The target was a biotin-dependent carboxyltransferase family protein from Actinomycetes. Its binding site consisted mostly of loops, with a few strand residues alongside, and offered both nonpolar side chains and exposed backbone.

Target sequence: MTRTLTLHATGPLTTVQDLGRPGYAGIGVGRSGAADRGALRQGNRALGNPEGAAGLEITLGGLDVEVGDEALWLCVTGAVCDLTVDGRGMGSHAPVRVEAGARVRVGSPSVGLRSYLCVRGGVDADLVLGSRSRDLLAGLGPEIDAGTVLPVGEPAGAMPGIDHLPWPRVSADEPVVLRAVRGPRADWVADPDLLTATTWTATDRSNRVGARLDGARFEHARDRQLPSEGAWRGAVQVPPSGQPVLFLADHPVTGGYPVVAVVVVDDVDLAAQVRPGQSLRFRWVEAP

Starting minibinder, 84 residues: SENFLTKMIKPVFSKEDVEAVERIVEKILEKHKGEPVNDKTFEAMLHEGSEFIEKAFPGLTELDRLSLIGYAAFLLRQRFKAMQ

Predicted complex (target, then binder):
């Protein structure tokens, strides 16, 4: 294999992600996929890949990869980080040609949480139920760590003439504002408007399944057993503790606790860039 | 610390229904005892879990059966890894 990426370091968490595996809810398997779908698509488009080509989702940086025997085109999107090639600073959010044998490092982000390293040709990890994604809840898909050699696929078509990509719309210094619609069980809590009245903090217990939010506590208004309901990417579920959980890419297929809000699709990508300790606010919008 | 998100997967069902799902999971694990711990074996177990639960719980709504299937999938993954 001449087109490869060899991992020397993964930082806190690096996973292979495409856009996930829809259609397996019937066997208890959720979609998974990139937590920030926009960032993955953006990197793939910049390299002339199909939008769903697999890349590396890098949480809090620390990725160190070596390009194999063939030069590769790479693009790092998502969280704003330092990108170096053999110690030289390169621009993220732009395609970069990396020579054979060179070392690529993705630093800790200054803004955002998850960076996406896309490669022209895509990461050619094995398909499991039609996807190359690592699903941390179901435990499906490739496990990678230091020493892993990832094959890279052959490119098709022409390289686009894209010079720069837009930065994510998150700030280290301001609350992230998420647009939401009222959920189907908003009446199961005493005050659903507590969601928008509170400045929440994302906890360090957040992961790809969901962001656990510190702040006010919801009070359950009903003592009845809730029947099973579908869970969605972006649903805000309220467990008996009263602390809401915002579902992300590896959310369960169904849940048994009230869903009081659903974050609009594009803002779930924004939610995926919220760091532990960062503030969030919600704003009600009308359903489209 | 604890499995907070794991508890969010577990549905609120009768003890009898939960015990029936756990018996299905144990049967599937026993059938696959000694097989390699890999995604192929786990995929087979997931399909078996779905099939057994659909047959065992015909009176439940589709969403309630899906919750039990999700619970079975969770137990299969957790217990299959623990067998190693």

Three binder helices met this site. Helix 1 lay against target residues including V245, F247 and Y257. Helix 3 covered target I27, V128 and L129, and helix 4 ran from target S228 and T254 to the loop holding A138 and G139.

All structures and binding outcomes described here came from computation, and none was measured. Each variant was compared with the parent sequence, meaning the best design up to that point.

## Variant 1: E43D

Binder E43, on helix 3, rested against target L129. Shortening it to aspartate gave a variant that ranked far worse, and the parent sequence was kept. No reliable bound arrangement was predicted. Since the charge was unchanged, the likely explanation was reach: glutamate's extra methylene may have been needed to meet the leucine.

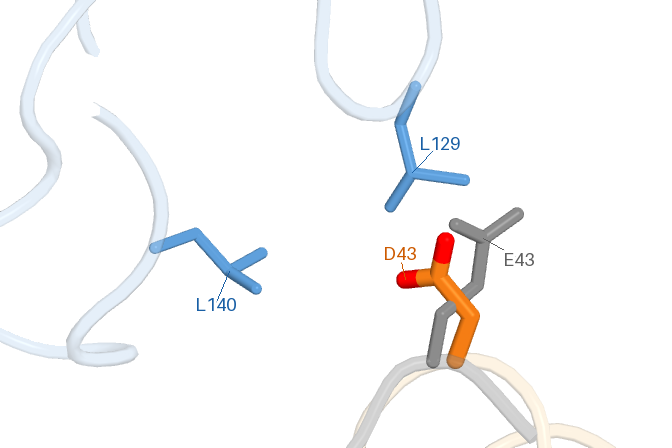
E43D laid onto the earlier design's pose, with the old side chain in gray, the new one in orange and target L129 and L140 in blue. Dashes in these pictures mark polar contacts in a single prediction; the description keeps to bonds found in a majority of the models.

## Variant 2: F4Y

This swap added a hydroxyl to binder F4, a helix 1 residue lying against target R212. The variant ranked better and became the parent sequence. The tyrosine contacted target P252 instead. Aromatic rings often sit well against proline, and the polar tip may have favored this different placement.

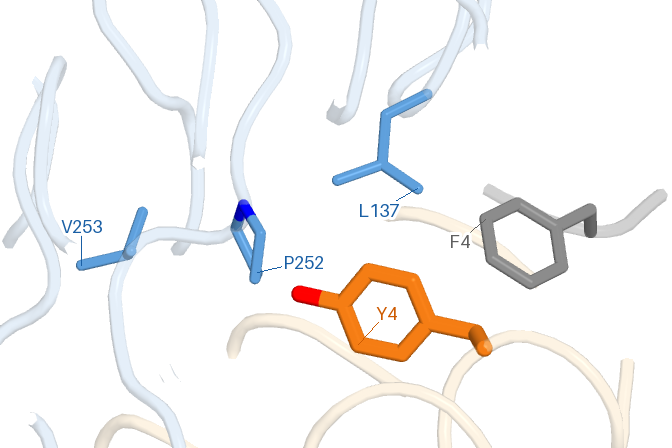
F4Y with target L137, P252 and V253, the old binder laid onto the new pose.

## Variant 3: L63M

On helix 4, binder L63 touched target S228 and was exchanged for methionine. The ranking hardly moved, so leucine stayed. Methionine met the same serine, suggesting that either nonpolar chain could serve. Elsewhere, binder I9 and K10 gained hydrogen bonds to the backbone of target G256 and L226, respectively, without evident benefit.

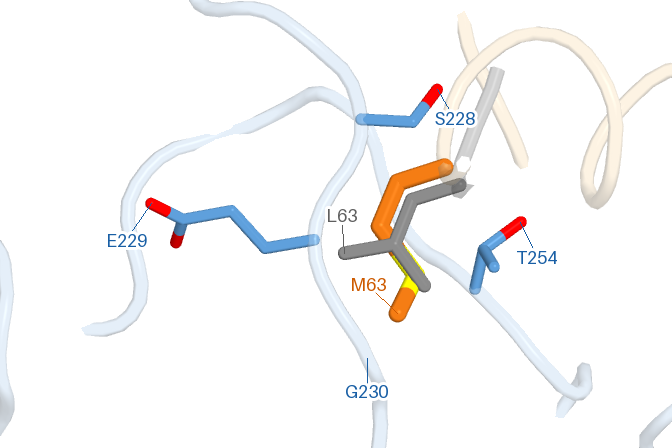
L63M beside target S228, E229, G230 and T254.

## Variant 4: D64P

Proline replaced binder D64, which hydrogen-bonded from helix 4 to both the backbone and side chain of target S228. This variant ranked worse and was set aside. Proline only grazed S228. Binder L63 also lost contact with that serine and L66 with target T254, although helix 1 gained some packing. The missing hydrogen bonds were a plausible cause, since proline's ring cannot replace a carboxylate.

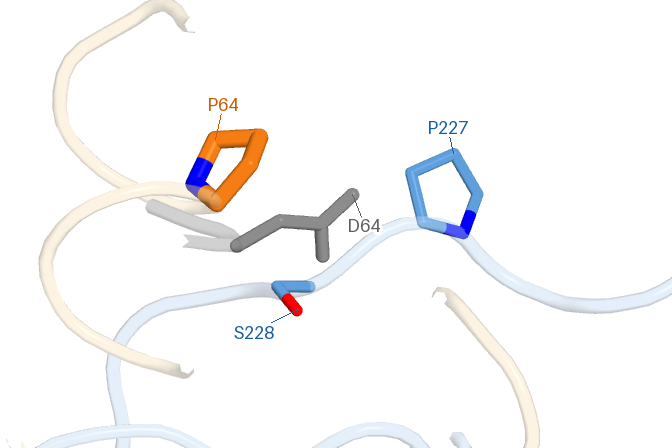
D64P with target P227 and S228.

## Variant 5: R77M

Binder R77, further along helix 4, lay against target G139 and hydrogen-bonded to its backbone, close to the positive charge of target R134. With methionine there, the design ranked far worse, and the swap was dropped. The binder could not be placed with confidence. Methionine would have removed the charge repulsion, but perhaps gave up the hydrogen bond without supplying a good fit in return.

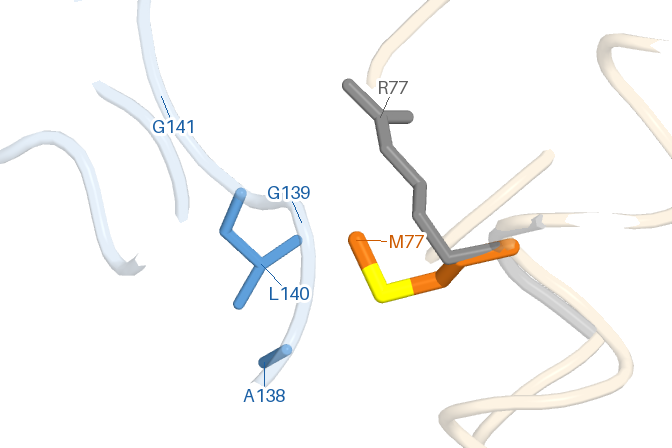
R77M laid onto the earlier design's pose, with target A138, G139, L140 and G141.

## Variant 6: S50W

On helix 3, binder S50 touched target I27 and hydrogen-bonded to the backbone of G26. The tryptophan variant ranked far worse, leaving the parent sequence unchanged. Its predicted complex was too uncertain to read contacts from. A broad, rigid indole may have been hard to accommodate so close to this loop.

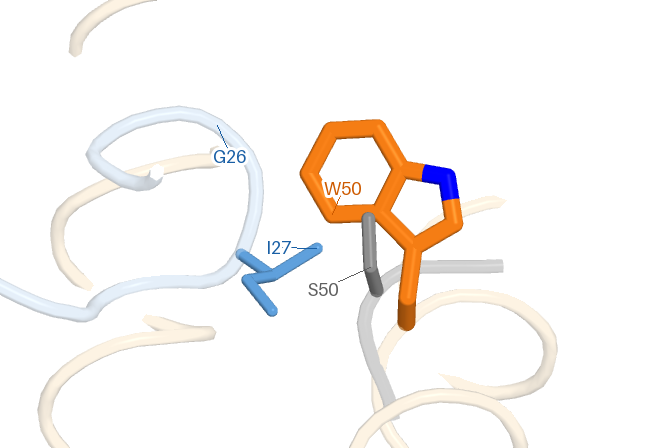
S50W next to target G26 and I27.

## Variant 7: R77I

Isoleucine took the place of binder R77, which was bonded to the backbone of target G139 and sat near target R134. The result ranked far better and was adopted as the parent sequence.

I77 nestled against target A138 and L140. Binder N3 gained a hydrogen bond to the backbone of target L137, and binder D39 gained packing and a backbone-directed hydrogen bond at target L129, while binder S50 lost its bond to target G26. Removing the positive charge could not be the whole explanation, because methionine had done that too. Isoleucine's compact, branched shape probably suited this nonpolar patch better.

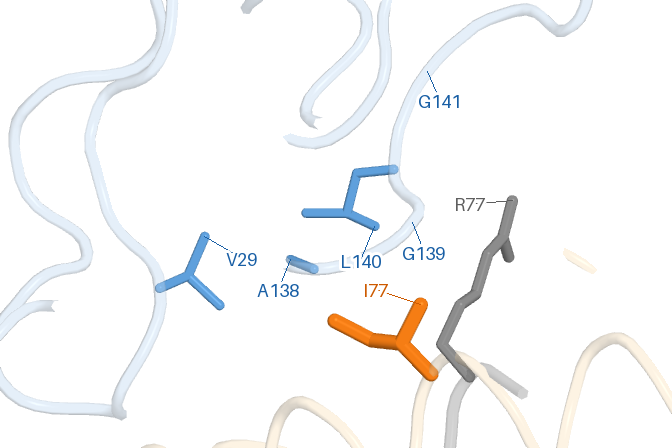
R77I among target V29, A138, G139, L140 and G141.

## Variant 8: L66F

Binder L66, on helix 4, bridged target G26, V253 and T254. Swapping it for phenylalanine made the design rank far worse, so leucine was retained. The ring kept only the T254 contact, and binder L46 came away from target V29. The space between these loops apparently fitted leucine better than a larger, flat ring.

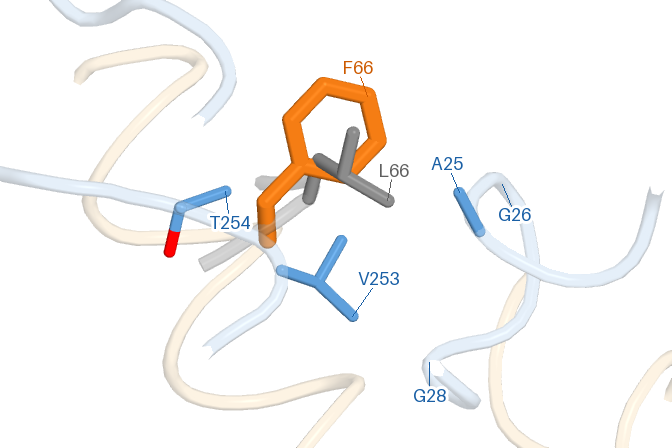
L66F with target A25, G26, G28, V253 and T254.

## Variant 9: S50K

Binder S50, which by now only rested on target I27, was changed to lysine. This ranked better, and the swap was carried forward. K50 lay against both G26 and I27 of the target, though binder L46 lost contact with target V29. Lysine's slender, flexible chain could presumably follow the loop surface in a way that tryptophan could not.

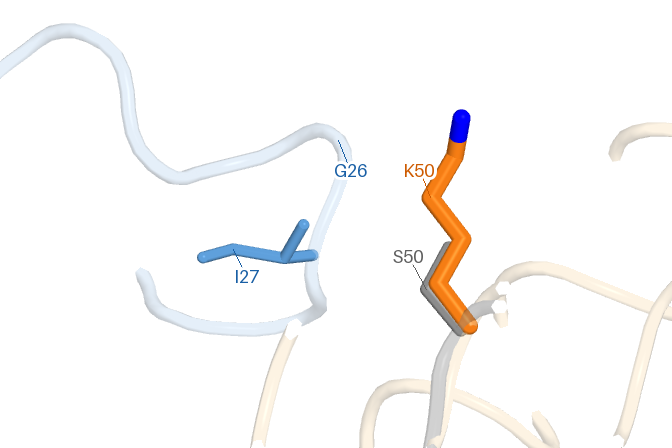
S50K alongside target G26 and I27.

## Variant 10: F74M

Methionine was substituted for binder F74, a helix 4 residue that just brushed target L137 and A138. The variant ranked about level with the parent sequence and was not kept. M74 made equally light contact, which suggested that this position contributed little to the interface. A hydrogen bond between binder E43 and target Y24 disappeared at no apparent cost.

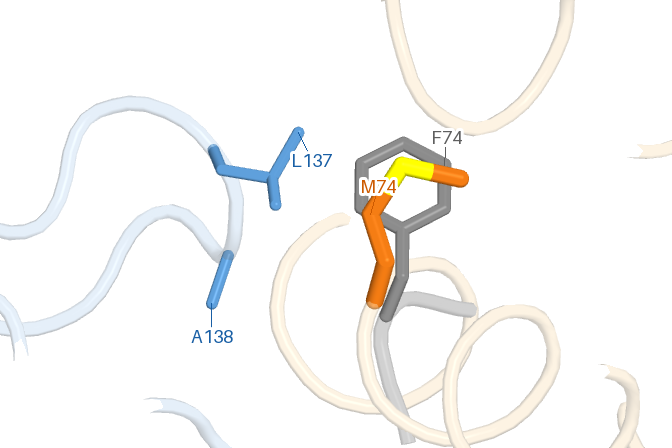
F74M near target L137 and A138.

## Variant 11: D39K/D64L

Two binder aspartates changed together. D39, on helix 3, had touched target V128 and L129 and hydrogen-bonded to the L129 backbone, while D64 had bonded to target S228. The pair ranked far worse and was discarded. No dependable complex emerged, and the effects of the swaps could not be separated. Leucine's inability to bond to S228 was consistent with the D64P result, but reversing the charge at position 39 may also have mattered.

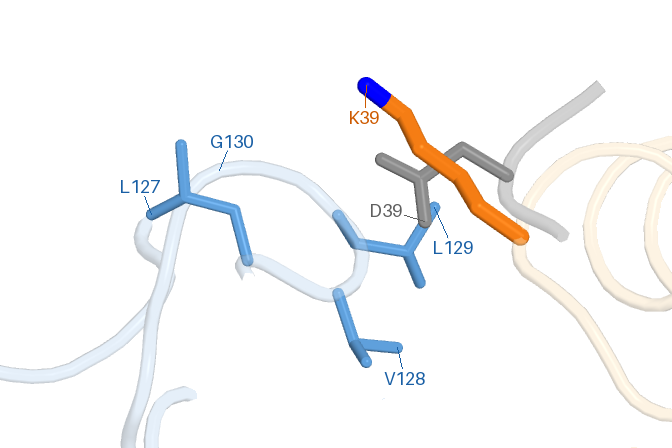
D39K with target L127, V128, L129 and G130.

## Variant 12: D64G

Here glycine removed the side chain through which binder D64 bonded to target S228. The design ranked far worse, and aspartate remained. G64 scarcely reached the serine. Other packing shifted as well, with binder V12 leaving target Q225 and binder L46 regaining target V29, among other changes. Together with the proline variant, this pointed to the S228 hydrogen bonds as an anchor. Glycine may also have loosened the helix.

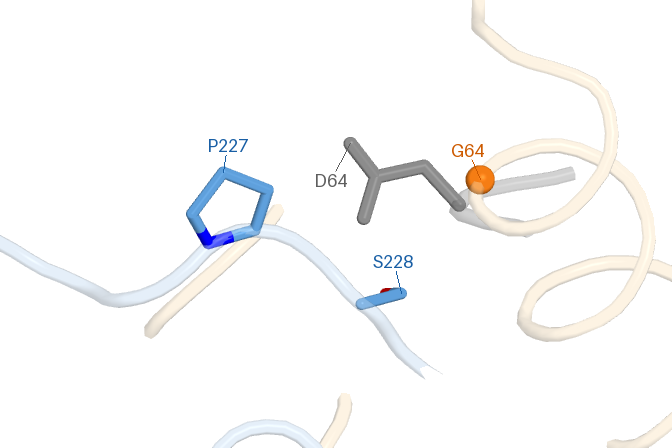
D64G beside target P227 and S228.

## Variant 13: D39S/K81R

One swap altered binder D39, at target V128 and L129. The other altered binder K81 on helix 4, which formed a salt bridge with target E143 and a hydrogen bond to the G139 backbone, close to target R134. Together they left the ranking essentially unchanged, and neither was carried forward.

S39 preserved the V128 contact and the bond to the L129 backbone. R81 kept the salt bridge and stayed near R134, but lost the G139 bond. Each replacement seemed to retain enough of the original role, although opposing effects could have cancelled.

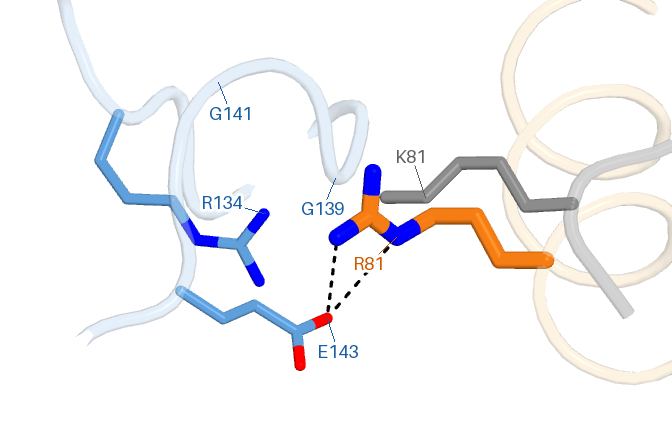
K81R with target R134, G139, G141 and E143.

## Variant 14: P11H/F42L

Binder P11, on helix 1, had no consistent contact with the target, whereas binder F42, on helix 3, lay against target V128 and L140. With histidine and leucine in their places, the variant ranked better and became the parent sequence.

H11 reached target P240 and Y257, while L42 only skimmed target V128, L129 and L140. Contacts along helix 1 rearranged: binder Y4 gained target V245 and Y257, binder L5 replaced M8 at target P252, and binder N3 and L5 let go of target L137. The new helix 1 packing may have outweighed the lighter contact at position 42, but neither swap was tested alone.

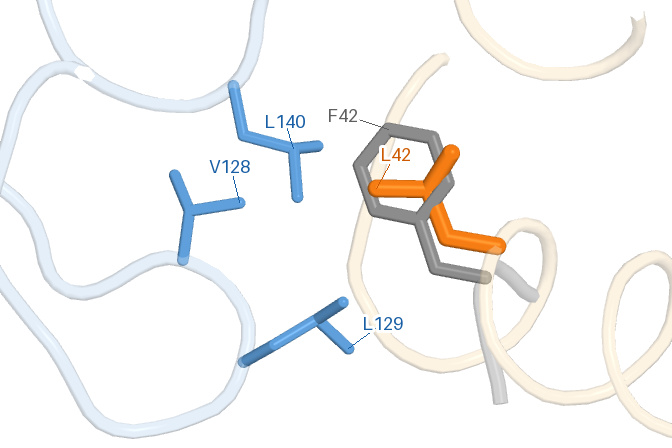
F42L near target V128, L129 and L140.

## Variant 15: H11Y

Binder H11, lying against target P240 and Y257, was swapped for tyrosine. The two designs ranked about the same, so histidine stayed. Y11 held both contacts and added target Q225, while binder M8 lost its contact with target T254. Either ring appeared adequate for this surface.

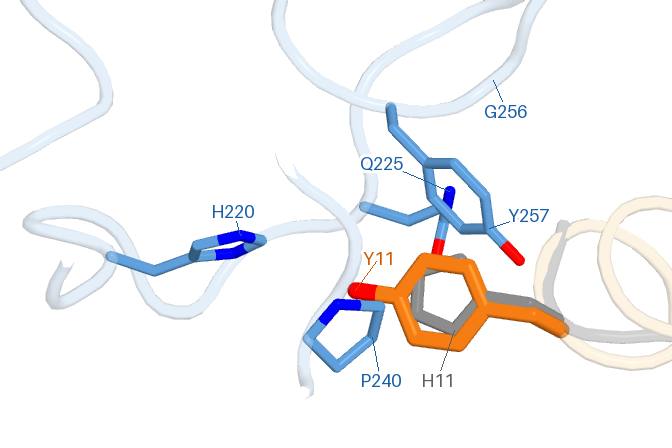
H11Y among target H220, Q225, P240, G256 and Y257.

## The best design

The best design was variant 14, carrying F4Y/P11H/F42L/S50K/R77I. It ranked far better than the start, and its interface was predicted with confidence.

Final sequence: SENYLTKMIKHVFSKEDVEAVERIVEKILEKHKGEPVNDKTLEAMLHEGKEFIEKAFPGLTELDRLSLIGYAAFLLIQRFKAMQ

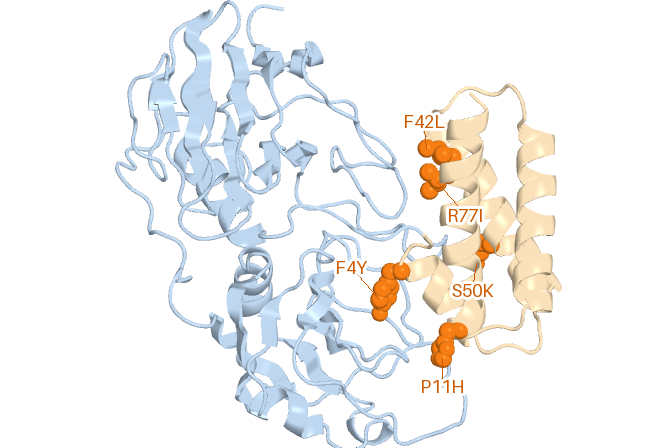
The whole final complex, with the target in pale blue, the binder in pale orange and the side chains that differ from the start as orange spheres.

## What the predictions favored

On binder helix 1, the predictions favored tyrosine over phenylalanine at position 4. In the final complex, Y4 lay among target V209, V245, F247, P252 and Y257 and hydrogen-bonded to Q237. Binder M8 covered the target loop from T254 to Y257. Histidine and tyrosine served about equally at position 11, although the benefit of a ring there was never separated from F42L.

On helix 3, they favored glutamate at position 43 against target L129, and a long, flexible lysine at 50, which joined binder L46 and H47 around target I27. Aspartate or serine at 39 could bond to the target L129 backbone.

On helix 4, the preferred residues were aspartate at 64 to hydrogen-bond with target S228, leucine at 66 between the target's G26 and V253 loops, and branched isoleucine at 77 against target A138 and L140. Binder S67, never varied, bonded to target S228 and T254, and either lysine or arginine at 81 paired with target E143. Positions 63 and 74 tolerated methionine.

For predicted binding, the changes to avoid were shortening binder E43, removing the hydrogen-bonding side chain at 64, placing bulky rings at 50 or 66, and using methionine at 77. At the sensitive positions, matching charge or nonpolar character was not enough, and side-chain length and shape appeared to matter as well.